Nanobody swaps against a bacterial histidine kinase

The target is a histidine kinase from the Bacteroidota/Chlorobiota group, possibly just one domain of it.

Target sequence: MASLGELTAGIAHEIQNPLNFVNNFSEVSNELLGEMNDELSKGNHDEAKQIAGDVKQNLEKILHHGKRADGIVKSMLQHSRSSSGQKELTDINTLVDEYLKLAYHGLRAKDKSFNAKFETSFDSNAGKINVVPQNIGRVILNLINNAFYAVSEKQKAEGLTPDAENYEPTVTVSTQKTNSGIEIKVADNGSGIPQKVLEKIFQPFFTTKPTGLGTGLGLSLSYDIVKALGGELKVETKEGEGSVFIISLSLIDTV

Starting nanobody, numbered sequentially rather than by an antibody scheme: QVQLVESGGGLVQAGGSLRLSCAASRREIRRHVTAWFRQAPGKEREFVAKINWKDGSTTYGDSVKGRFTISRDKGKNTVYLQMDSLKPEDTAVYYCAAAPGSKAGTSEEEYFYWGQGTQVTVSS

Predicted complex (target, then binder):
Amino acid sequence: MASLGELTAGIAHEIQNPLNFVNNFSEVSNELLGEMNDELSKGNHDEAKQIAGDVKQNLEKILHHGKRADGIVKSMLQHSRSSSGQKELTDINTLVDEYLKLAYHGLRAKDKSFNAKFETSFDSNAGKINVVPQNIGRVILNLINNAFYAVSEKQKAEGLTPDAENYEPTVTVSTQKTNSGIEIKVADNGSGIPQKVLEKIFQPFFTTKPTGLGTGLGLSLSYDIVKALGGELKVETKEGEGSVFIISLSLIDTV
Amino acid sequence: QVQLVESGGGLVQAGGSLRLSCAASRREIRRHVTAWFRQAPGKEREFVAKINWKDGSTTYGDSVKGRFTISRDKGKNTVYLQMDSLKPEDTAVYYCAAAPGSKAGTSEEEYFYWGQGTQVTVSS
């Protein structure tokens, strides 16, 4: 039984962060408008224009963080709506996009050094599939969190090299309609999975994360959920170059 | 857009000194709290020092108190970290960060703008 209290507290923390930035940039912008008026009174019109530009950029940040908070609220409402565990005809692209954004913003709120980026490539023809949105969303969230962890760990390891070579930690999430269903791929350009442990990654309690960062249950649960839907969860990986986790879901078992 | 650029890192022997600089691209930085954080290999990022631009008040992490001094130069939109009596344990990438407003504490999630970091290596 997952703790609803732990989920609610995590969401509250994630909403608090963008709202703090909204409040703080609003306060700074109000003070900058005072400075702009002072510069206008001195006849310093070029400086006043520069300050106005700074206020405009702060308004863009306020809008961005306001939208981030709104996205968190929308994801929470979708999660609550699916609490019954019933299968629903679900737009996979919309679901994947929502969980990707939830994962990204959650990780950024907890770790300000987090600067990984994400990219999406959604097949507009993927359509809807009959799933339990909460269960498949949990799988998607786990795979995305693992991908962001992998690229962040690689960035930390390479950040100590004296070489000017730049690593861009990137997670790519894609969907593709297939002849028999849909594939969802979560790719990272992290360090990949060593061959010697590859066959163990779906076993319960197996984890390569430091003590306290993982329970080793996420991938085994994800595997079980996908199998229960009649699908398949696979990984393609190359040590040093990254991993691609692939969820295959069949349309034959749906609407 | 505020950009933070660190400089002054390098290799120094134990007991030596370095002065890090964090230059901000916009005067808006004077409406922020500016801080230094550091990250040693394999460790979590830790708070080093912060300064409130408005009143000049400072806070230091326990591991650097008495050895490091943070200061600001309003004319240059620049914050400095003077690091004296350096130890091998101070080896890390040092990051400059800024939070809008006057209330940011010592937690890195309160900081919005971040520099790219500068390496400090203290040899024994």

All structures and binding changes here come from a prediction model, and none has been measured.

The first candidate is F112->E in the binder's CDR3, and due to this swap the predicted interaction is reinforced. The phenylalanine rests against the target's F21, F25 and K61. Glutamate still touches those residues, but adds a salt bridge to K61 and a hydrogen bond to H65, polar partners that the ring presumably leaves unsatisfied. The pose also shifts, bringing the binder's E28 against the target's D54 and its R31 against L32. This becomes the running best.

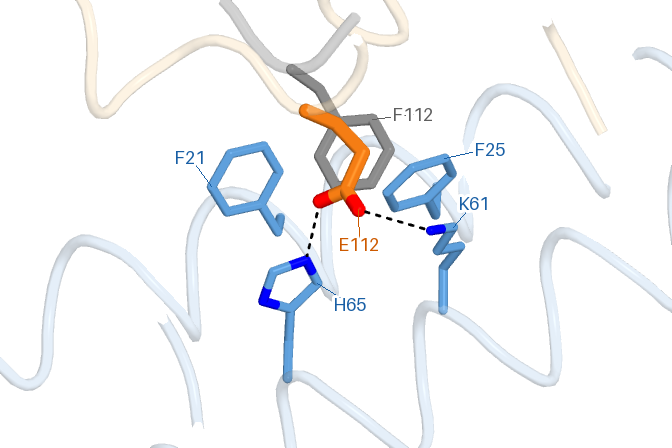
F112->E beside the target's F21, F25, K61 and H65, with the old side chain gray, the new one orange and target residues blue. These views use one predicted model apiece and draw its polar contacts as dashes; the text goes by what most predictions agree on, which may be fewer bonds.

Next is R27->W/P100->L, which is predicted to impair binding severely. In CDR1, R27 forms salt bridges with the target's E35 and E47, while P100 in CDR3 sits against the target's F21, N24 and F25. The model cannot place the variant with confidence, so there are no new contacts to compare. Losing a positive charge beside acidic residues could hurt, as could losing proline's rigidity, but this pair cannot separate the two. Both swaps are dropped.

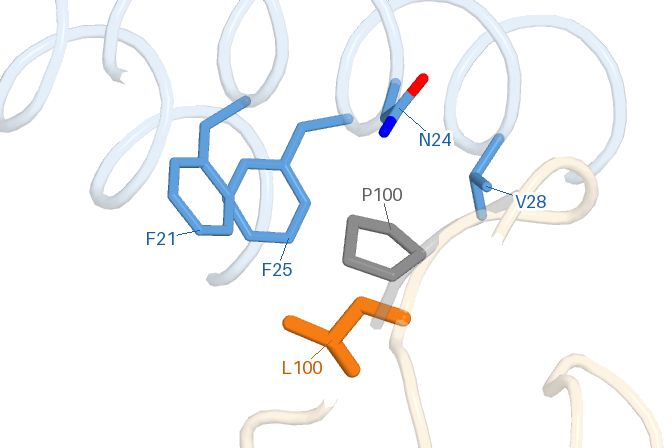
P100->L with the target's F21, N24, F25 and V28.

The K103->E variant is expected to leave this binder about as able to bind the target as the running best. This CDR3 lysine only grazes the target's N24 and E27, and the glutamate has no consistent contact. Elsewhere, the binder's E28 picks up a contact with the target's V28. That a full charge reversal matters so little suggests position 103 is peripheral. The lysine stays.

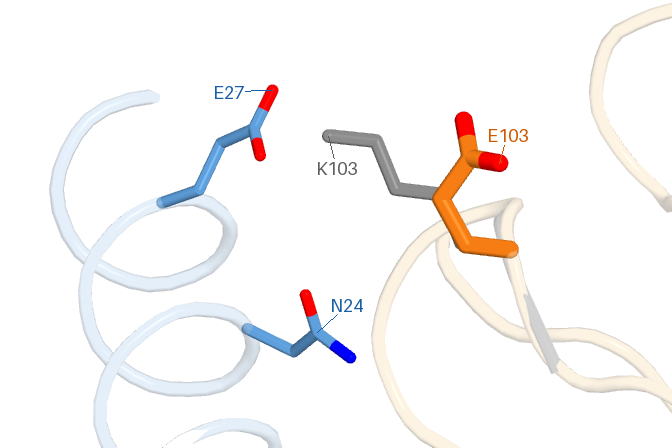
K103->E near the target's N24 and E27.

For predicted binding to the target, E112->W is strongly detrimental. It gives up the glutamate's salt bridge to the target's K61 and hydrogen bond to H65, and no reliable binding arrangement emerges. Phenylalanine lacks those bonds too and still docks, so the larger indole may also be too bulky for the space by F21 and F25. E112 is kept.

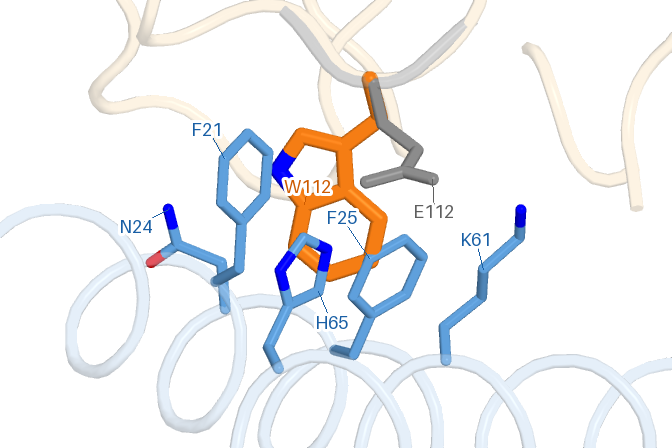
E112->W, laid onto the earlier design's pose, with the target's F21, N24, F25, K61 and H65.

From what the model says, P100->L/Y113->R likely diminishes binding by a lot. In the running best, these CDR3 residues both touch the target's F25, with the proline also meeting F21 and N24 and the tyrosine lying along K61. The variant's placement is too uncertain to read contacts from. Arginine would put a positive charge beside that lysine, which is a plausible cost. Leucine at 100 has now appeared in two poor pairs, but without a test on its own it remains only a suspect. Neither swap is kept.

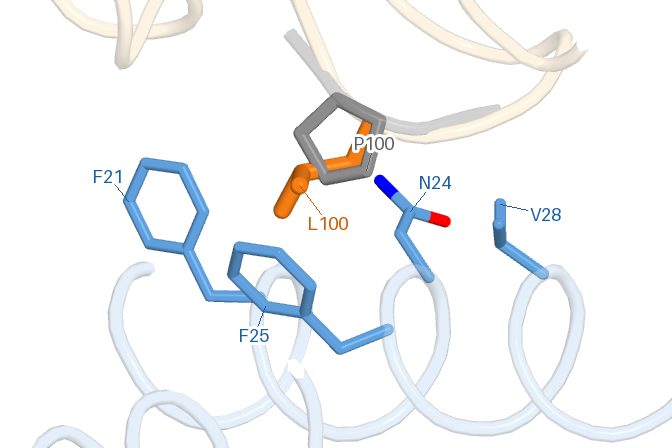
P100->L shown against the target's F21, N24, F25 and V28.

Due to R26->E in CDR1, the modelled interaction is badly undermined. The arginine makes a salt bridge with the target's D54, and with glutamate there the model finds no convincing way to dock the binder. The natural inference is that an attraction has become a repulsion between carboxylates. Compare position 103, where a similar reversal passes unnoticed at a residue with no firm partner. R26 stays.

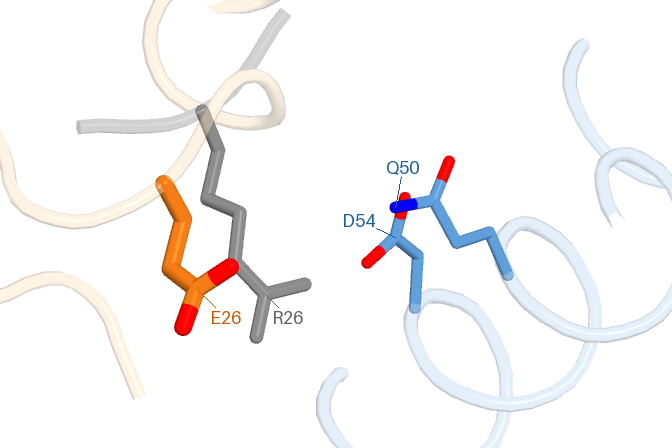
R26->E with the target's Q50 and D54.

E28->S, also in CDR1, is predicted to improve binding. The glutamate touches the target's L32 and D54 and hydrogen bonds to N58, but it holds its negative charge close to that of D54. Serine keeps the contacts with L32 and D54, gives up the bond to N58 and hydrogen bonds to D54 instead. Relief from the repulsion seems to be worth more than the lost bond. The running best now carries S28 and E112.

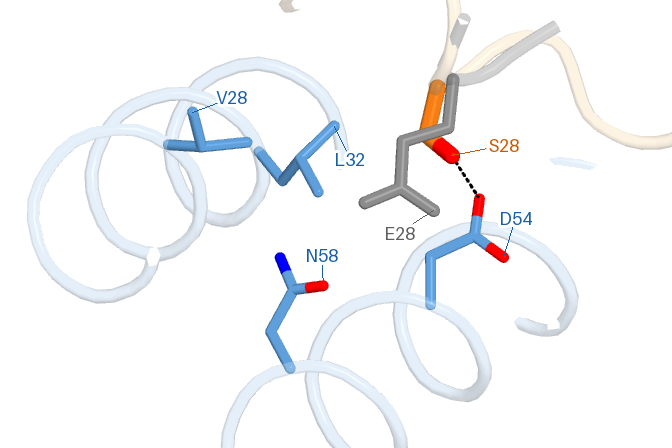
E28->S among the target's V28, L32, D54 and N58.

The R27->K/R31->H variant is expected to leave this binder better able to bind the target. R27 forms salt bridges with the target's E35, E39 and E47, whereas lysine keeps only the one to E47. At binder position 31, also in CDR1, arginine's salt bridges to the target's E31 and E35 become hydrogen bonds from histidine, which stays against V28 and also touches L32. Meanwhile the binder's K54, in CDR2, gains a salt bridge to the target's E31.

So the prediction improves even though CDR1 gives up salt bridges. Perhaps the compact histidine suits a spot where hydrophobic and acidic residues meet, and leaves room for the lysine from CDR2. Neither swap can take the credit alone, and both go into the running best.

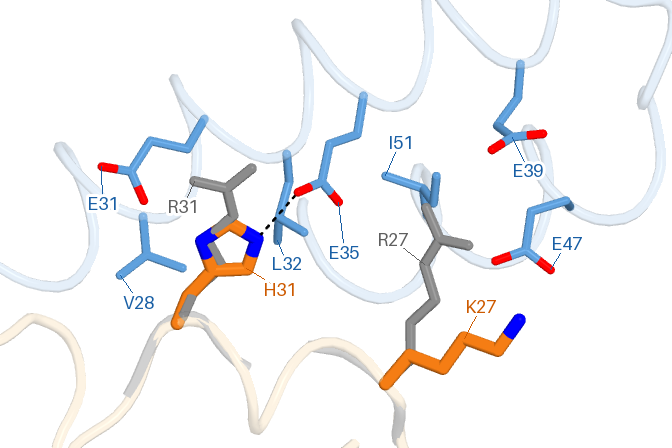
R27->K and R31->H with the target's V28, E31, L32, E35, E39, E47 and I51.

For binding to the target, P100->Q is predicted to be very detrimental. Glutamine keeps proline's contacts with the target's N24 and F25, reaches V28 and adds a hydrogen bond to N58, but it loses F21. CDR1 is affected too: R26 loses its hydrogen bond to the backbone of the target's Q50, and H31 no longer nestles against E31. With the position changed alone, there is now direct reason to think proline matters, probably by fitting the aromatic patch while holding the loop in shape. It stays.

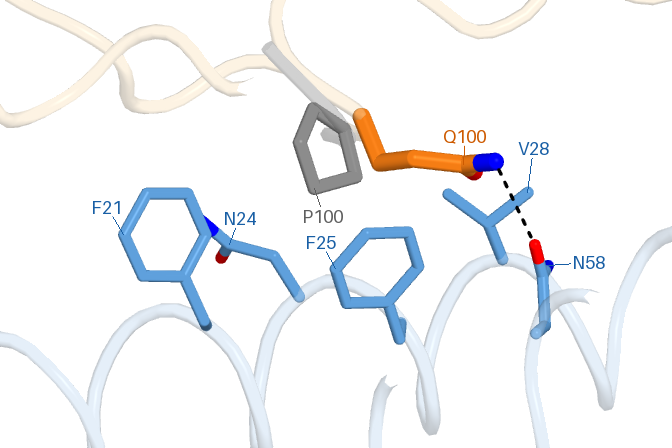
P100->Q with the target's F21, N24, F25, V28 and N58.

Going by the model, G101->P likely weakens binding sharply. This CDR3 glycine only brushes the target's V28, and the proline variant has no trustworthy placement. Such a faint contact doesn't explain the drop. Glycine can adopt backbone angles that proline cannot, so a second proline straight after P100 may distort the loop. The swap is discarded.

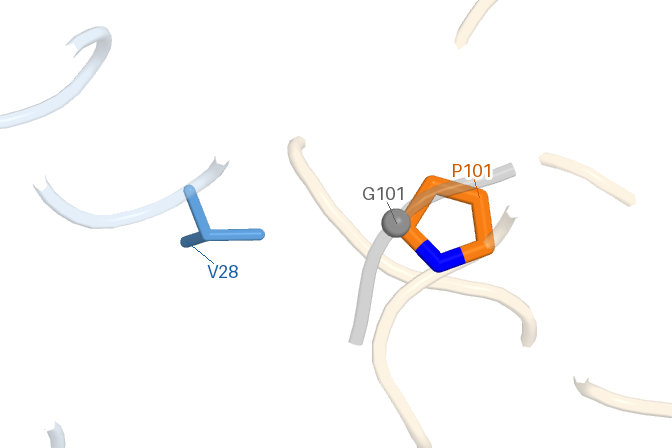
G101->P near the target's V28.

Due to Y111->S in CDR3, the computed interaction is undermined. Tyrosine and serine both make only glancing contact with the target's F21, and the variant even gains a backbone hydrogen bond between the binder's P100 and the target's N24. The contacts don't account for the loss, though the ring may help support CDR3 from within. Y111 is retained.

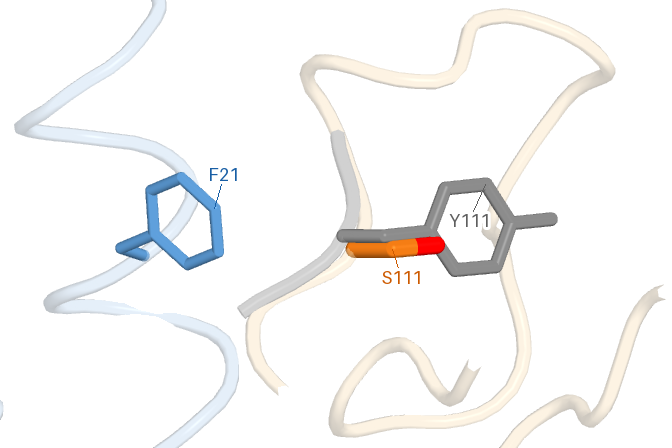
Y111->S near the target's F21.

S28->A makes no real difference to predicted binding. Alanine sits against the target's L32 and D54 just as serine does. This sharpens the reading of E28->S: serine's hydrogen bond to D54 is no longer seen in the running best, and the hydroxyl appears dispensable. The earlier gain more likely comes from replacing a longer, acidic side chain with a small, neutral one. The running best keeps serine.

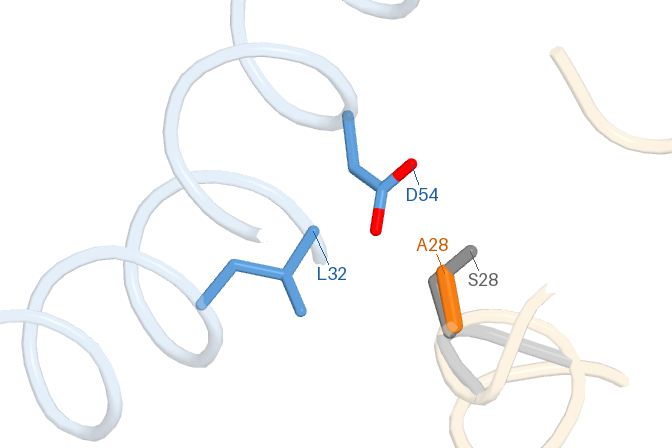
S28->A with the target's L32 and D54.

The R26->S/P100->I variant is expected to leave this binder far less able to bind the target. R26 hydrogen bonds to both the side chain and backbone of the target's Q50, besides its salt bridge to D54, while serine hardly reaches D54. Isoleucine at 100 keeps the target's N24 and F25 but trades F21 for V28, as glutamine does. The binder's H31 also loses its hold on the target's E31, and a new backbone hydrogen bond from the binder's Q1 to the target's Q57 evidently doesn't compensate. Both positions look sensitive in single swaps, so either or both could be responsible. Neither change is carried forward.

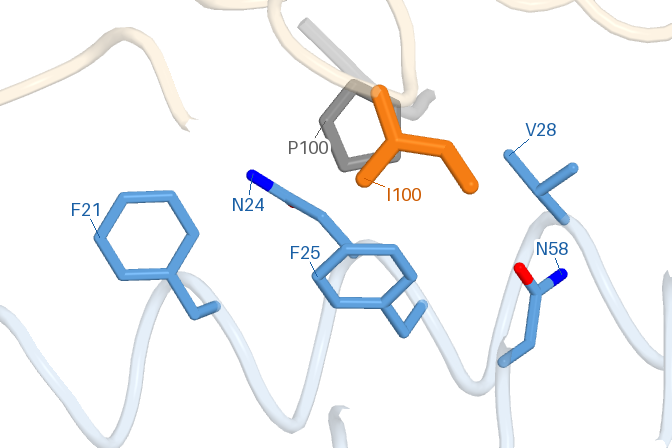
P100->I with the target's F21, N24, F25, V28 and N58.

For modelled binding to the target, Y113->E is heavily detrimental. The tyrosine lies against the target's F25 and K61. Glutamate forms a salt bridge with K61 but leaves F25 behind. The binder's Q1 again gains its bond to the target's Q57, while R26 loses its bond to the backbone of Q50. It is tempting to repeat what works at 112, but that glutamate keeps touching F25 and already pairs with K61. Position 113 seems to need the broad surface of its ring more than a charge, so tyrosine stays.

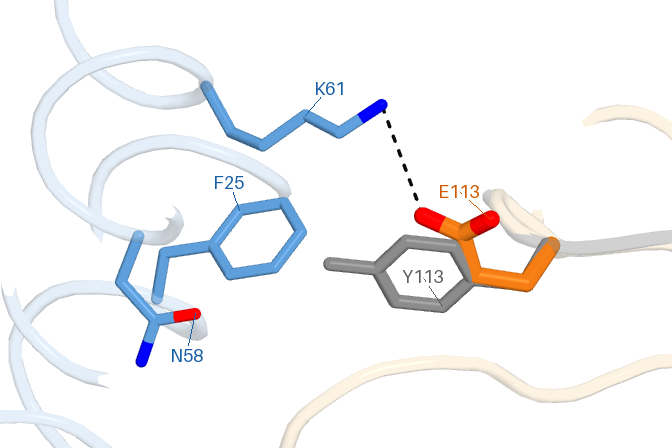
Y113->E with the target's F25, N58 and K61.

The model indicates that E112->D likely diminishes binding greatly. Aspartate preserves the salt bridge to the target's K61, the hydrogen bond to H65 and the contact with F25. It also touches F21, and the binder's Q1 gains the backbone bond to Q57, so the contacts offer no explanation. One guess is that a side chain shorter by a methylene reaches the same partners only with strain. Negative charge alone is apparently not enough, and E112 remains.

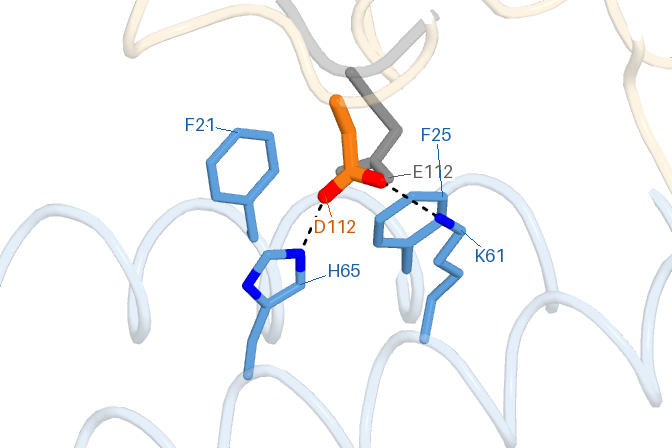
E112->D with the target's F21, F25, K61 and H65.

Due to S28->L/E110->Y, the predicted interaction is weakened. Leucine at 28 touches the target's D54 but, despite being hydrophobic, loses serine's contact with L32. In CDR3, E110 only skims the target's N17 and F21, and tyrosine merely skims F21. A poor fit for leucine would agree with a preference for small residues at 28, but the swap at 110 could also contribute. Both are dropped.

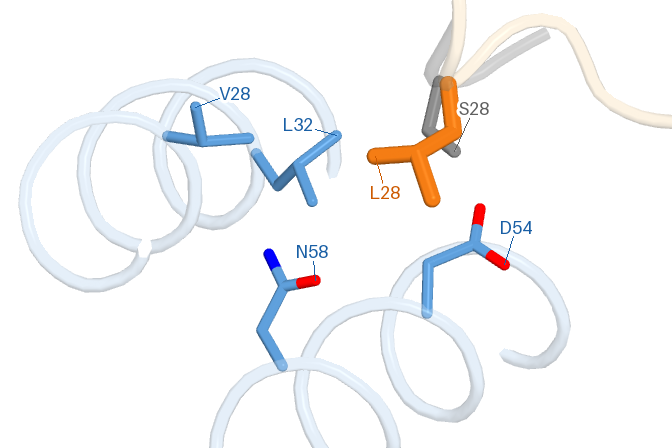
S28->L with the target's V28, L32, D54 and N58.

The best design overall is therefore the one reached with R27->K/R31->H, carrying R27->K/E28->S/R31->H/F112->E relative to the start. It is predicted to bind far better than the starting nanobody, although confidence in the modelled interface is only moderate.

Final sequence: QVQLVESGGGLVQAGGSLRLSCAASRKSIRHHVTAWFRQAPGKEREFVAKINWKDGSTTYGDSVKGRFTISRDKGKNTVYLQMDSLKPEDTAVYYCAAAPGSKAGTSEEEYEYWGQGTQVTVSS

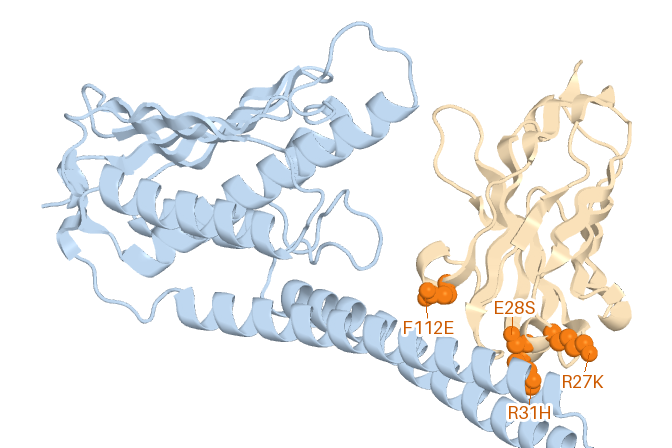
The whole final complex, with the target pale blue, the binder pale orange and side chains that differ from the start as orange spheres.

On this helical surface, the predictions favor a binder whose CDR3 covers the target's F21 and F25 and engages K61 and H65. That means proline at 100, a flexible glycine at 101, tyrosine at 113 and specifically glutamate at 112. Tyrosine at 111 is also preferred, despite its faint contact.

For the target's acidic stretch, they favor arginine at binder position 26 facing Q50 and D54, and a small neutral residue, serine or alanine, at 28 between L32 and D54. Lysine at 27, facing E47, and histidine at 31, facing V28, E31, L32 and E35, are supported as a pair, with CDR2's K54 also reaching E31.

The predictions argue against negative charge near the target's D54, tryptophan or aspartate at 112, trading the ring at 113 for a charge, and disturbing P100 or G101. An added hydrogen bond or salt bridge is not expected to help if it costs the fit against F21 and F25.